Substitutions in a minibinder against an FtsK gamma domain-containing protein

The target was an FtsK gamma domain-containing protein, with this sequence: MGLREWLLKPYLHRLQALEAQVQDINKKLDTLRAEILELHKNKADKDRLSLIERELESIENLNRYLFDIVKELRTCVYAEIEGSGSEPRENQQTLEEALIELIKQGYDSPKKLARKAQIGVGRMYEILERLEKENRIRTIKKGRKKKIIVIED

The starting minibinder was: SEVEMEARSLKILWEIAEEFEEIADLSEKELIKEGRKILKKKLKNESKEFAKYFLKIAKEMFEAGKKNGEKKPEKLFKKVVELLEEVVEEKLN

All structures and effects on binding described here were computed, not measured.

Round 1 made the binder substitutions Asn68→Val + Glu70→Asn, and predicted binding was essentially unchanged. In helix 3, valine could not keep the hydrogen bond from Asn68 to the backbone of target Trp6, but it still lay against that residue. Loop position 70 stayed beside target Met1. The hydrogen bond seemed dispensable, and the starting design remained the current lead.

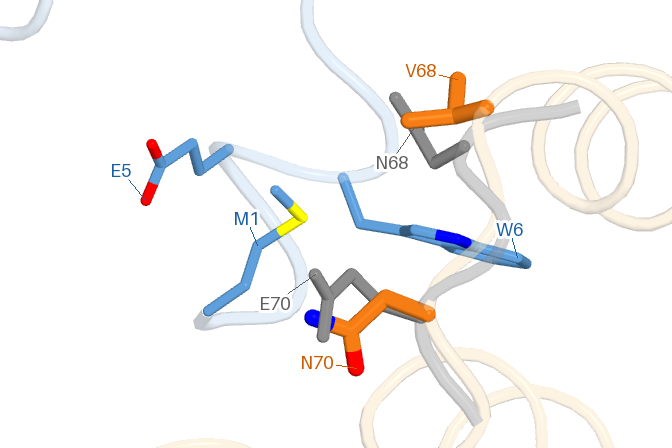
Asn68→Val + Glu70→Asn near target Met1, Glu5 and Trp6, with old side chains gray, new ones orange and target residues blue. The close-ups each come from a single predicted structure, whose polar contacts are dashed; the description keeps to bonds found in a majority of the models.

In round 2, Met61→Ile + Pro73→Asp weakened the modelled interaction and was discarded. Position 61 in helix 3 lost target Tyr11, and position 73 in helix 4 lost target Met1. Binder Asn68 and Phe77 also parted from target Trp6 and Leu7, respectively, although binder Phe62 gained Leu7. A charged aspartate may have suited this nonpolar patch poorly, but the substitutions were not tested separately.

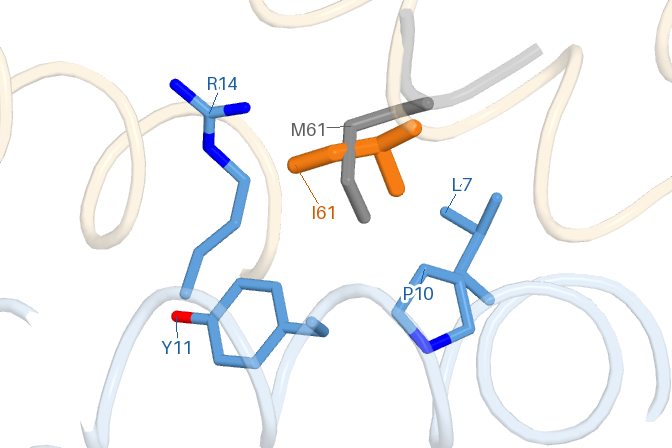
Met61→Ile with target Leu7, Pro10, Tyr11 and Arg14.

The round 3 variant, Leu10→Arg + Glu22→His, was predicted to bind far worse and was dropped. In helix 1, Leu10 had nestled among target Tyr11, Arg14 and Leu15, whereas Glu22 had no consistent partner. The variant could not be placed reliably, so its contacts were unknown. A positive charge in a leucine's niche, next to target Arg14, was a plausible cause.

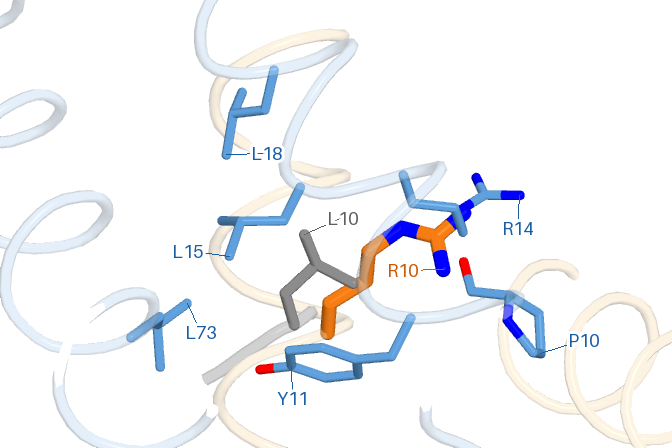
Leu10→Arg, overlaid on the earlier design's pose, with target Tyr11, Arg14, Leu15 and Leu18.

Round 4 introduced Glu4→Arg + Glu70→Leu, which left the modelled interaction about as strong as before. Near the start of helix 1, Arg4 lay against target Leu62 and Tyr65, where the glutamate had met Leu66. Binder Leu70 only grazed target Met1 and Trp6. Both positions appeared tolerant of a change in charge, and neither substitution was kept.

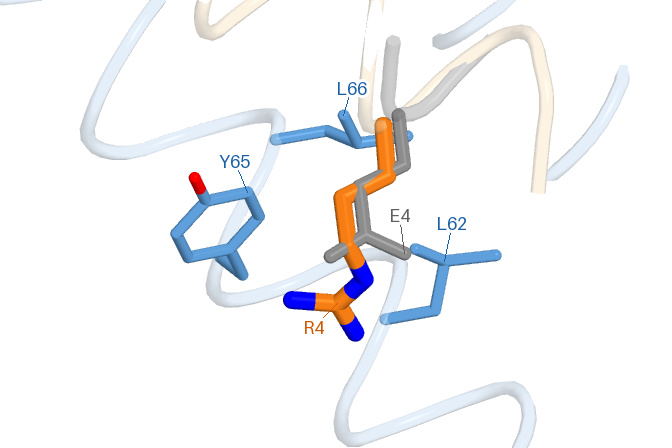
Glu4→Arg beside target Leu62, Tyr65 and Leu66.

With Ile57→Val + Met61→Leu in round 5, predicted binding held level and the current lead stood. In helix 3, the shorter Val57 still reached target Arg14. Leu61 retained target Pro10 and Arg14 but gave up Leu7 and Tyr11, suggesting that methionine's full reach was not required.

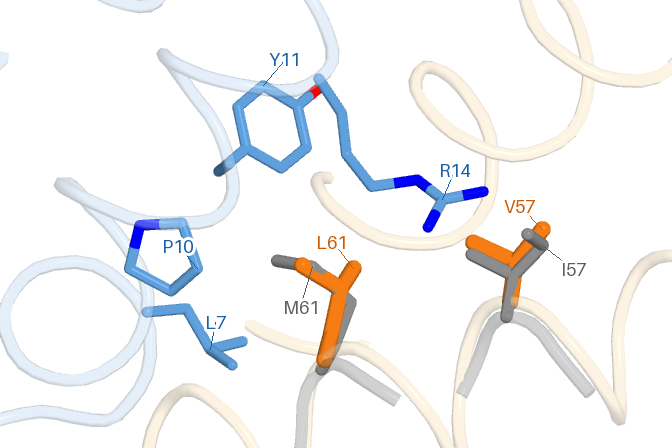
Ile57→Val + Met61→Leu with target Leu7, Pro10, Tyr11 and Arg14.

Round 6 tested Glu70→Leu + Phe77→Met, with no appreciable change in predicted binding. Position 70 kept its contact with target Met1. In helix 4, Met77 covered target Leu3 and Trp6 as the phenylalanine had, but missed Leu7. A flexible nonpolar chain apparently could stand in for the ring. The pair was not adopted.

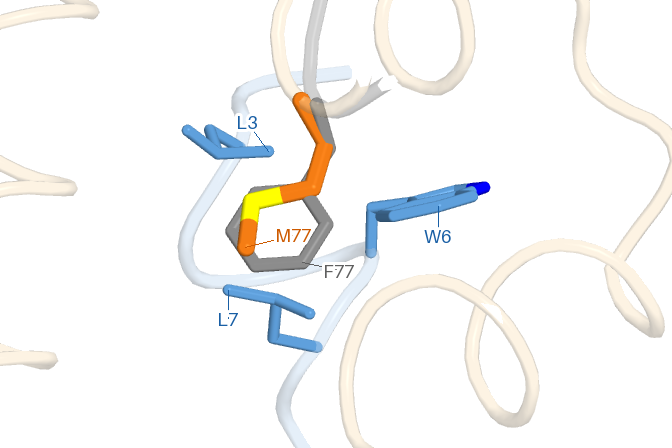
Phe77→Met beside target Leu3, Trp6 and Leu7.

In round 7, Leu10→Phe + Leu26→Glu made the modelled interaction far weaker and was rejected. No dependable bound arrangement emerged. Binder Leu26, in a loop, had made no lasting contact with the target, so suspicion again fell on position 10. Phenylalanine is nonpolar but may have been too bulky for the space among target Tyr11, Arg14 and Leu15. An effect of Glu26 on the binder's fold could not be excluded.

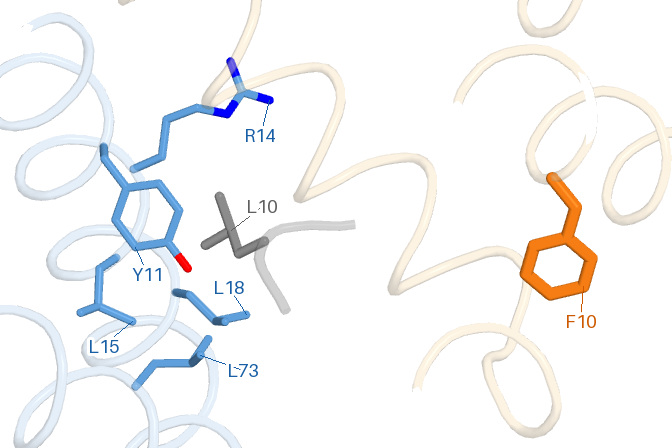
Leu10→Phe, superimposed on the earlier design's pose, with target Tyr11, Arg14, Leu15 and Leu73.

Ala17→Glu + Ala64→Ser, in round 8, was predicted to bind about as well as the current lead. In helix 1, Ala17 had scarcely reached target Leu3, Arg4 and Leu7. Glutamate met them fully and hydrogen-bonded to target Tyr11, while Ser64 stayed on target Pro10. However, hydrogen bonds from binder Leu10 to target Tyr11 and from binder Glu21 to target Arg4 disappeared. Gains and losses may have cancelled, and the pair was left behind.

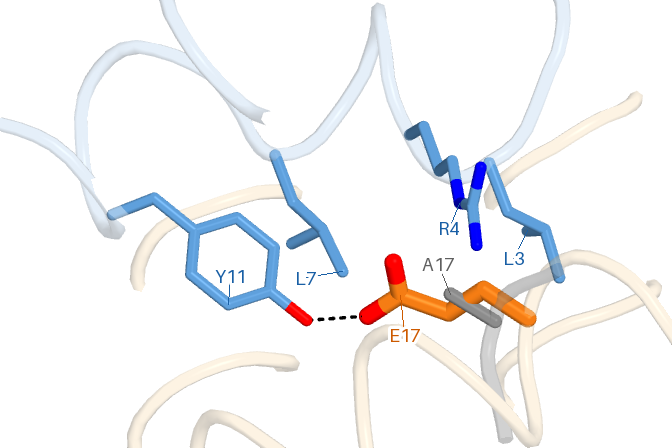
Ala17→Glu among target Leu3, Arg4, Leu7 and Tyr11.

Round 9 brought Leu26→Gln + Phe62→Ala, and the modelled interaction hardly changed. Position 26 remained clear of the interface. Removing the ring at position 62 in helix 3 left only a glancing contact with target Trp6, perhaps tolerated because other binder residues also surrounded that tryptophan. The current lead was retained.

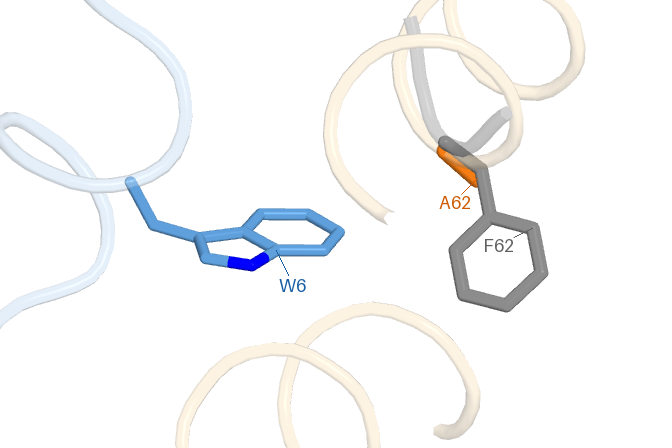
Phe62→Ala next to target Trp6.

In round 10, Lys11→Met + Leu26→Val had little effect on predicted binding and was not kept. Met11 in helix 1 preserved the lysine's packing against target Leu73 but lost its salt bridge to Glu72, which therefore seemed to contribute little. Binder Val26 found no regular partner.

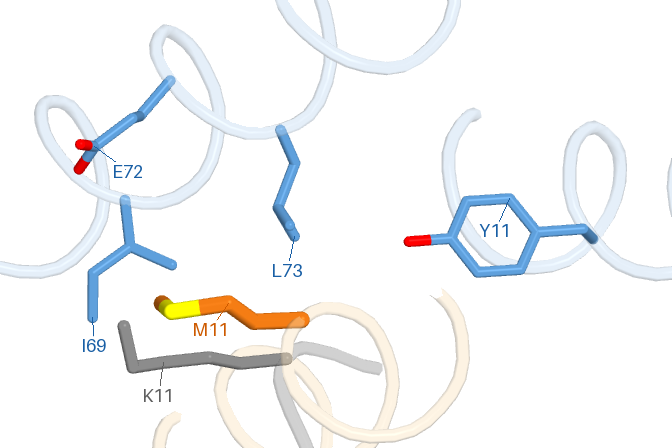
Lys11→Met with target Tyr11, Ile69, Glu72 and Leu73.

Round 11 paired Lys11→Arg + Glu60→Asp, and the modelled interaction was neither stronger nor weaker. Arginine reproduced the lysine's contacts with target Glu72 and Leu73. In helix 3, the shorter Asp60 lost the salt bridge to target Arg14, apparently at little cost. The starting design remained the current lead.

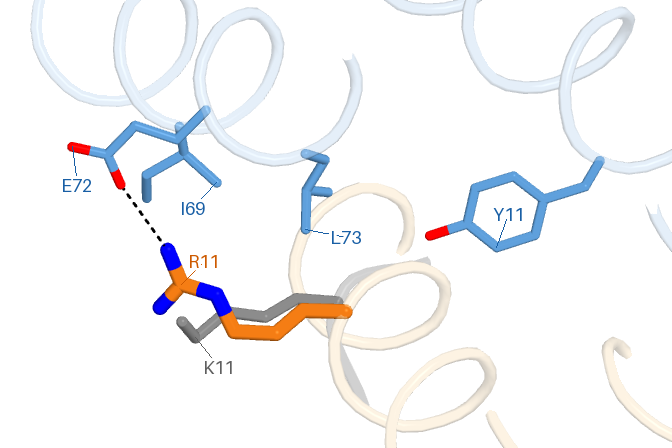
Lys11→Arg near target Tyr11, Ile69, Glu72 and Leu73.

After Glu6→Ala + Glu22→Arg in round 12, predicted binding was far worse, and the variant was set aside. In helix 1, Glu6 had formed a salt bridge with target Arg14 and rested against Leu18. Alanine lacks both the charge and the reach, which may explain the decline, although the variant gave no trustworthy complex to inspect.

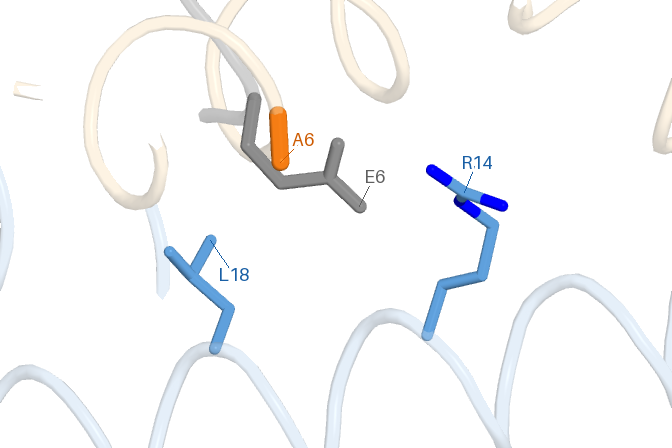
Glu6→Ala, overlaid on the earlier design's pose, with target Arg14 and Leu18.

Round 13 combined Leu10→Arg + Ala17→Ile, and the modelled interaction became much weaker. The binder's position on the target was again uncertain, and the pair was dropped. Arg10 had now fared badly alongside two different substitutions, strengthening the inference that the niche formed by target Tyr11, Arg14 and Leu15 favored leucine.

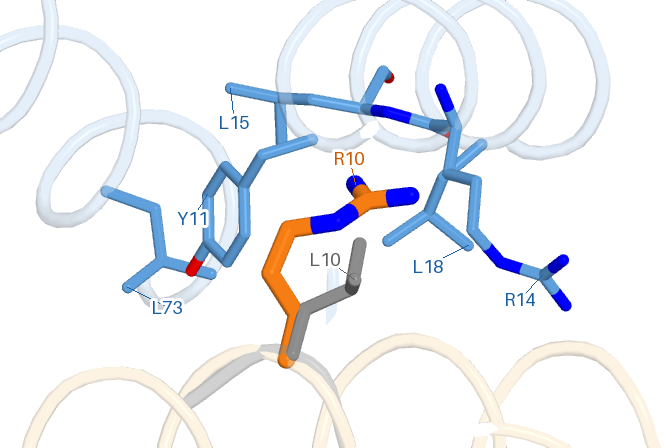
Leu10→Arg, placed on the earlier design's pose, with target Tyr11, Arg14, Leu15, Leu18 and Leu73.

In round 14, Glu22→Asn + Lys66→Glu left predicted binding about the same and was not adopted. Position 22 still had no stable partner, and position 66 in helix 3 only brushed target Trp6 with either charge. Both probably lay too far toward the margin for these changes to matter.

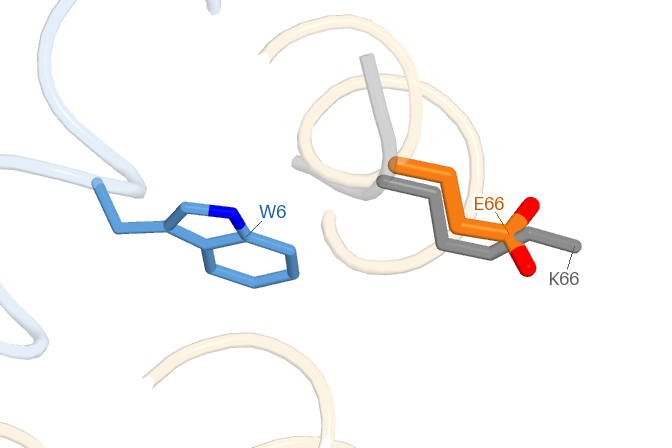
Lys66→Glu beside target Trp6.

The round 15 variant, Glu18→Trp + Glu22→Arg, was predicted to bind better and became the current lead. In helix 1, Glu18 had touched only target Arg4. Tryptophan kept that contact and spread its broad ring over Ser86, Glu87 and Pro88 in a target loop, while Arg22 formed a salt bridge with Glu87. Engaging this loop probably produced the gain, though neither substitution could be credited alone. The presence of Arg22 here also pointed to Glu6→Ala as the likelier problem in round 12.

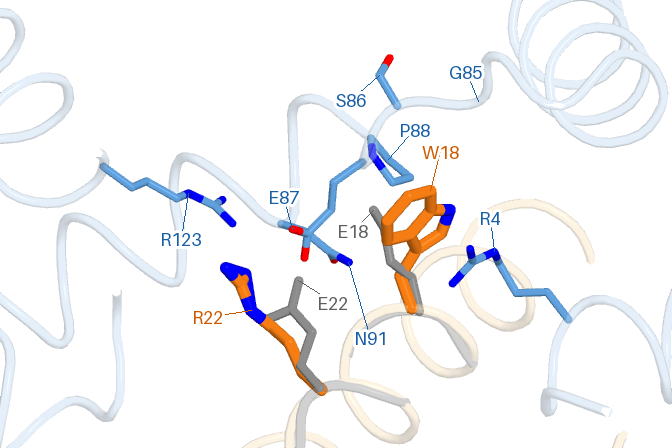
Glu18→Trp + Glu22→Arg, with the old binder overlaid on the new pose, near target Arg4, Gly85, Ser86, Glu87 and Pro88.

Round 16 added Glu6→Pro + Glu70→Lys to the new lead, and the modelled interaction weakened. Pro6 lost the salt bridge to target Arg14 and most of the contact with Leu18, and binder Ile57 also left Arg14. Proline may additionally have disturbed helix 1. Because Lys70 still met target Met1, and that position had tolerated other changes, position 6 was the more probable cause. Neither substitution was carried forward.

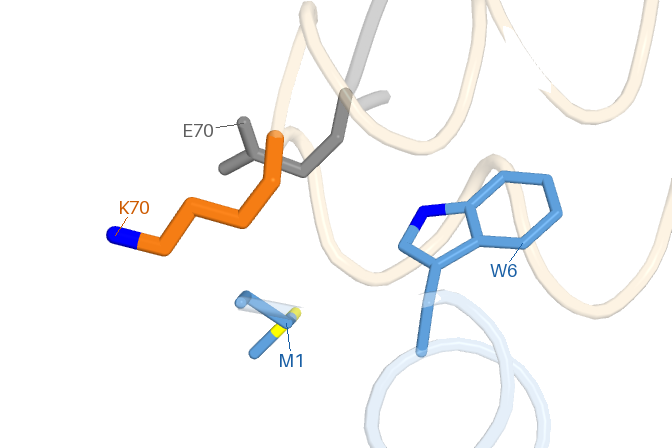
Glu70→Lys with target Met1 and Trp6.

In round 17, Ala17→Ile + Met61→Ile strengthened the modelled interaction, and both were kept. Ile17 sat against target Leu3, Arg4 and Leu7, which alanine had only skimmed. Ile61 retained target Leu7 and Arg14 but lost Pro10 and Tyr11. Filling the gap at position 17 with a nonpolar side chain was a reasonable explanation, since glutamate there had brought no net gain, but its effect was not isolated. Each substitution had appeared earlier in a variant predicted to bind worse, showing that a pair's outcome need not apply to its members.

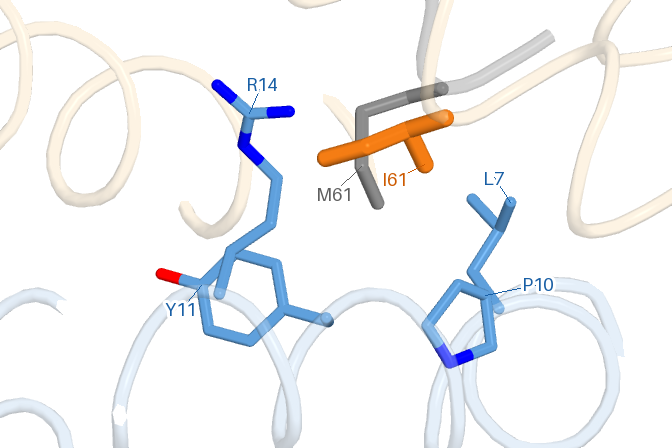
Met61→Ile among target Leu7, Pro10, Tyr11 and Arg14.

The best design overall carried Ala17→Ile + Glu18→Trp + Glu22→Arg + Met61→Ile. Its interface was modelled with confidence, and it was predicted to bind far better than the starting design. Its sequence was: SEVEMEARSLKILWEIIWEFERIADLSEKELIKEGRKILKKKLKNESKEFAKYFLKIAKEIFEAGKKNGEKKPEKLFKKVVELLEEVVEEKLN

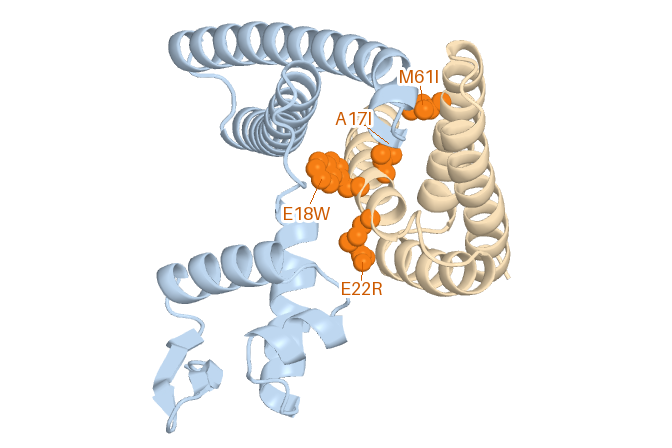
The whole final complex, with the target pale blue, the binder pale orange and side chains that differ from the start as orange spheres.

Taken together, the predictions favored a binder whose first helix carried the decisive contacts. They favored leucine at position 10, among target Tyr11, Arg14 and Leu15, and glutamate at position 6, paired with target Arg14. The gains came with a large aromatic residue at 18 plus a positive one at 22, facing the target loop around Glu87, and with branched nonpolar residues at 17 and 61, against target Leu7. All these preferences were inferred from paired substitutions. Binder Trp14, against target Leu8, Tyr11 and Val77, and binder Glu21, salt-bridged to target Arg4, also appeared central but were never varied.

The predictions were more permissive at binder positions 4, 11, 57, 60, 62, 64, 66, 68, 70 and 77, where the side chain could change with little net effect. The changes they argued against were arginine or phenylalanine at position 10, alanine or proline at position 6 and, less certainly, aspartate at position 73 beside the target's nonpolar Met1 and Trp6.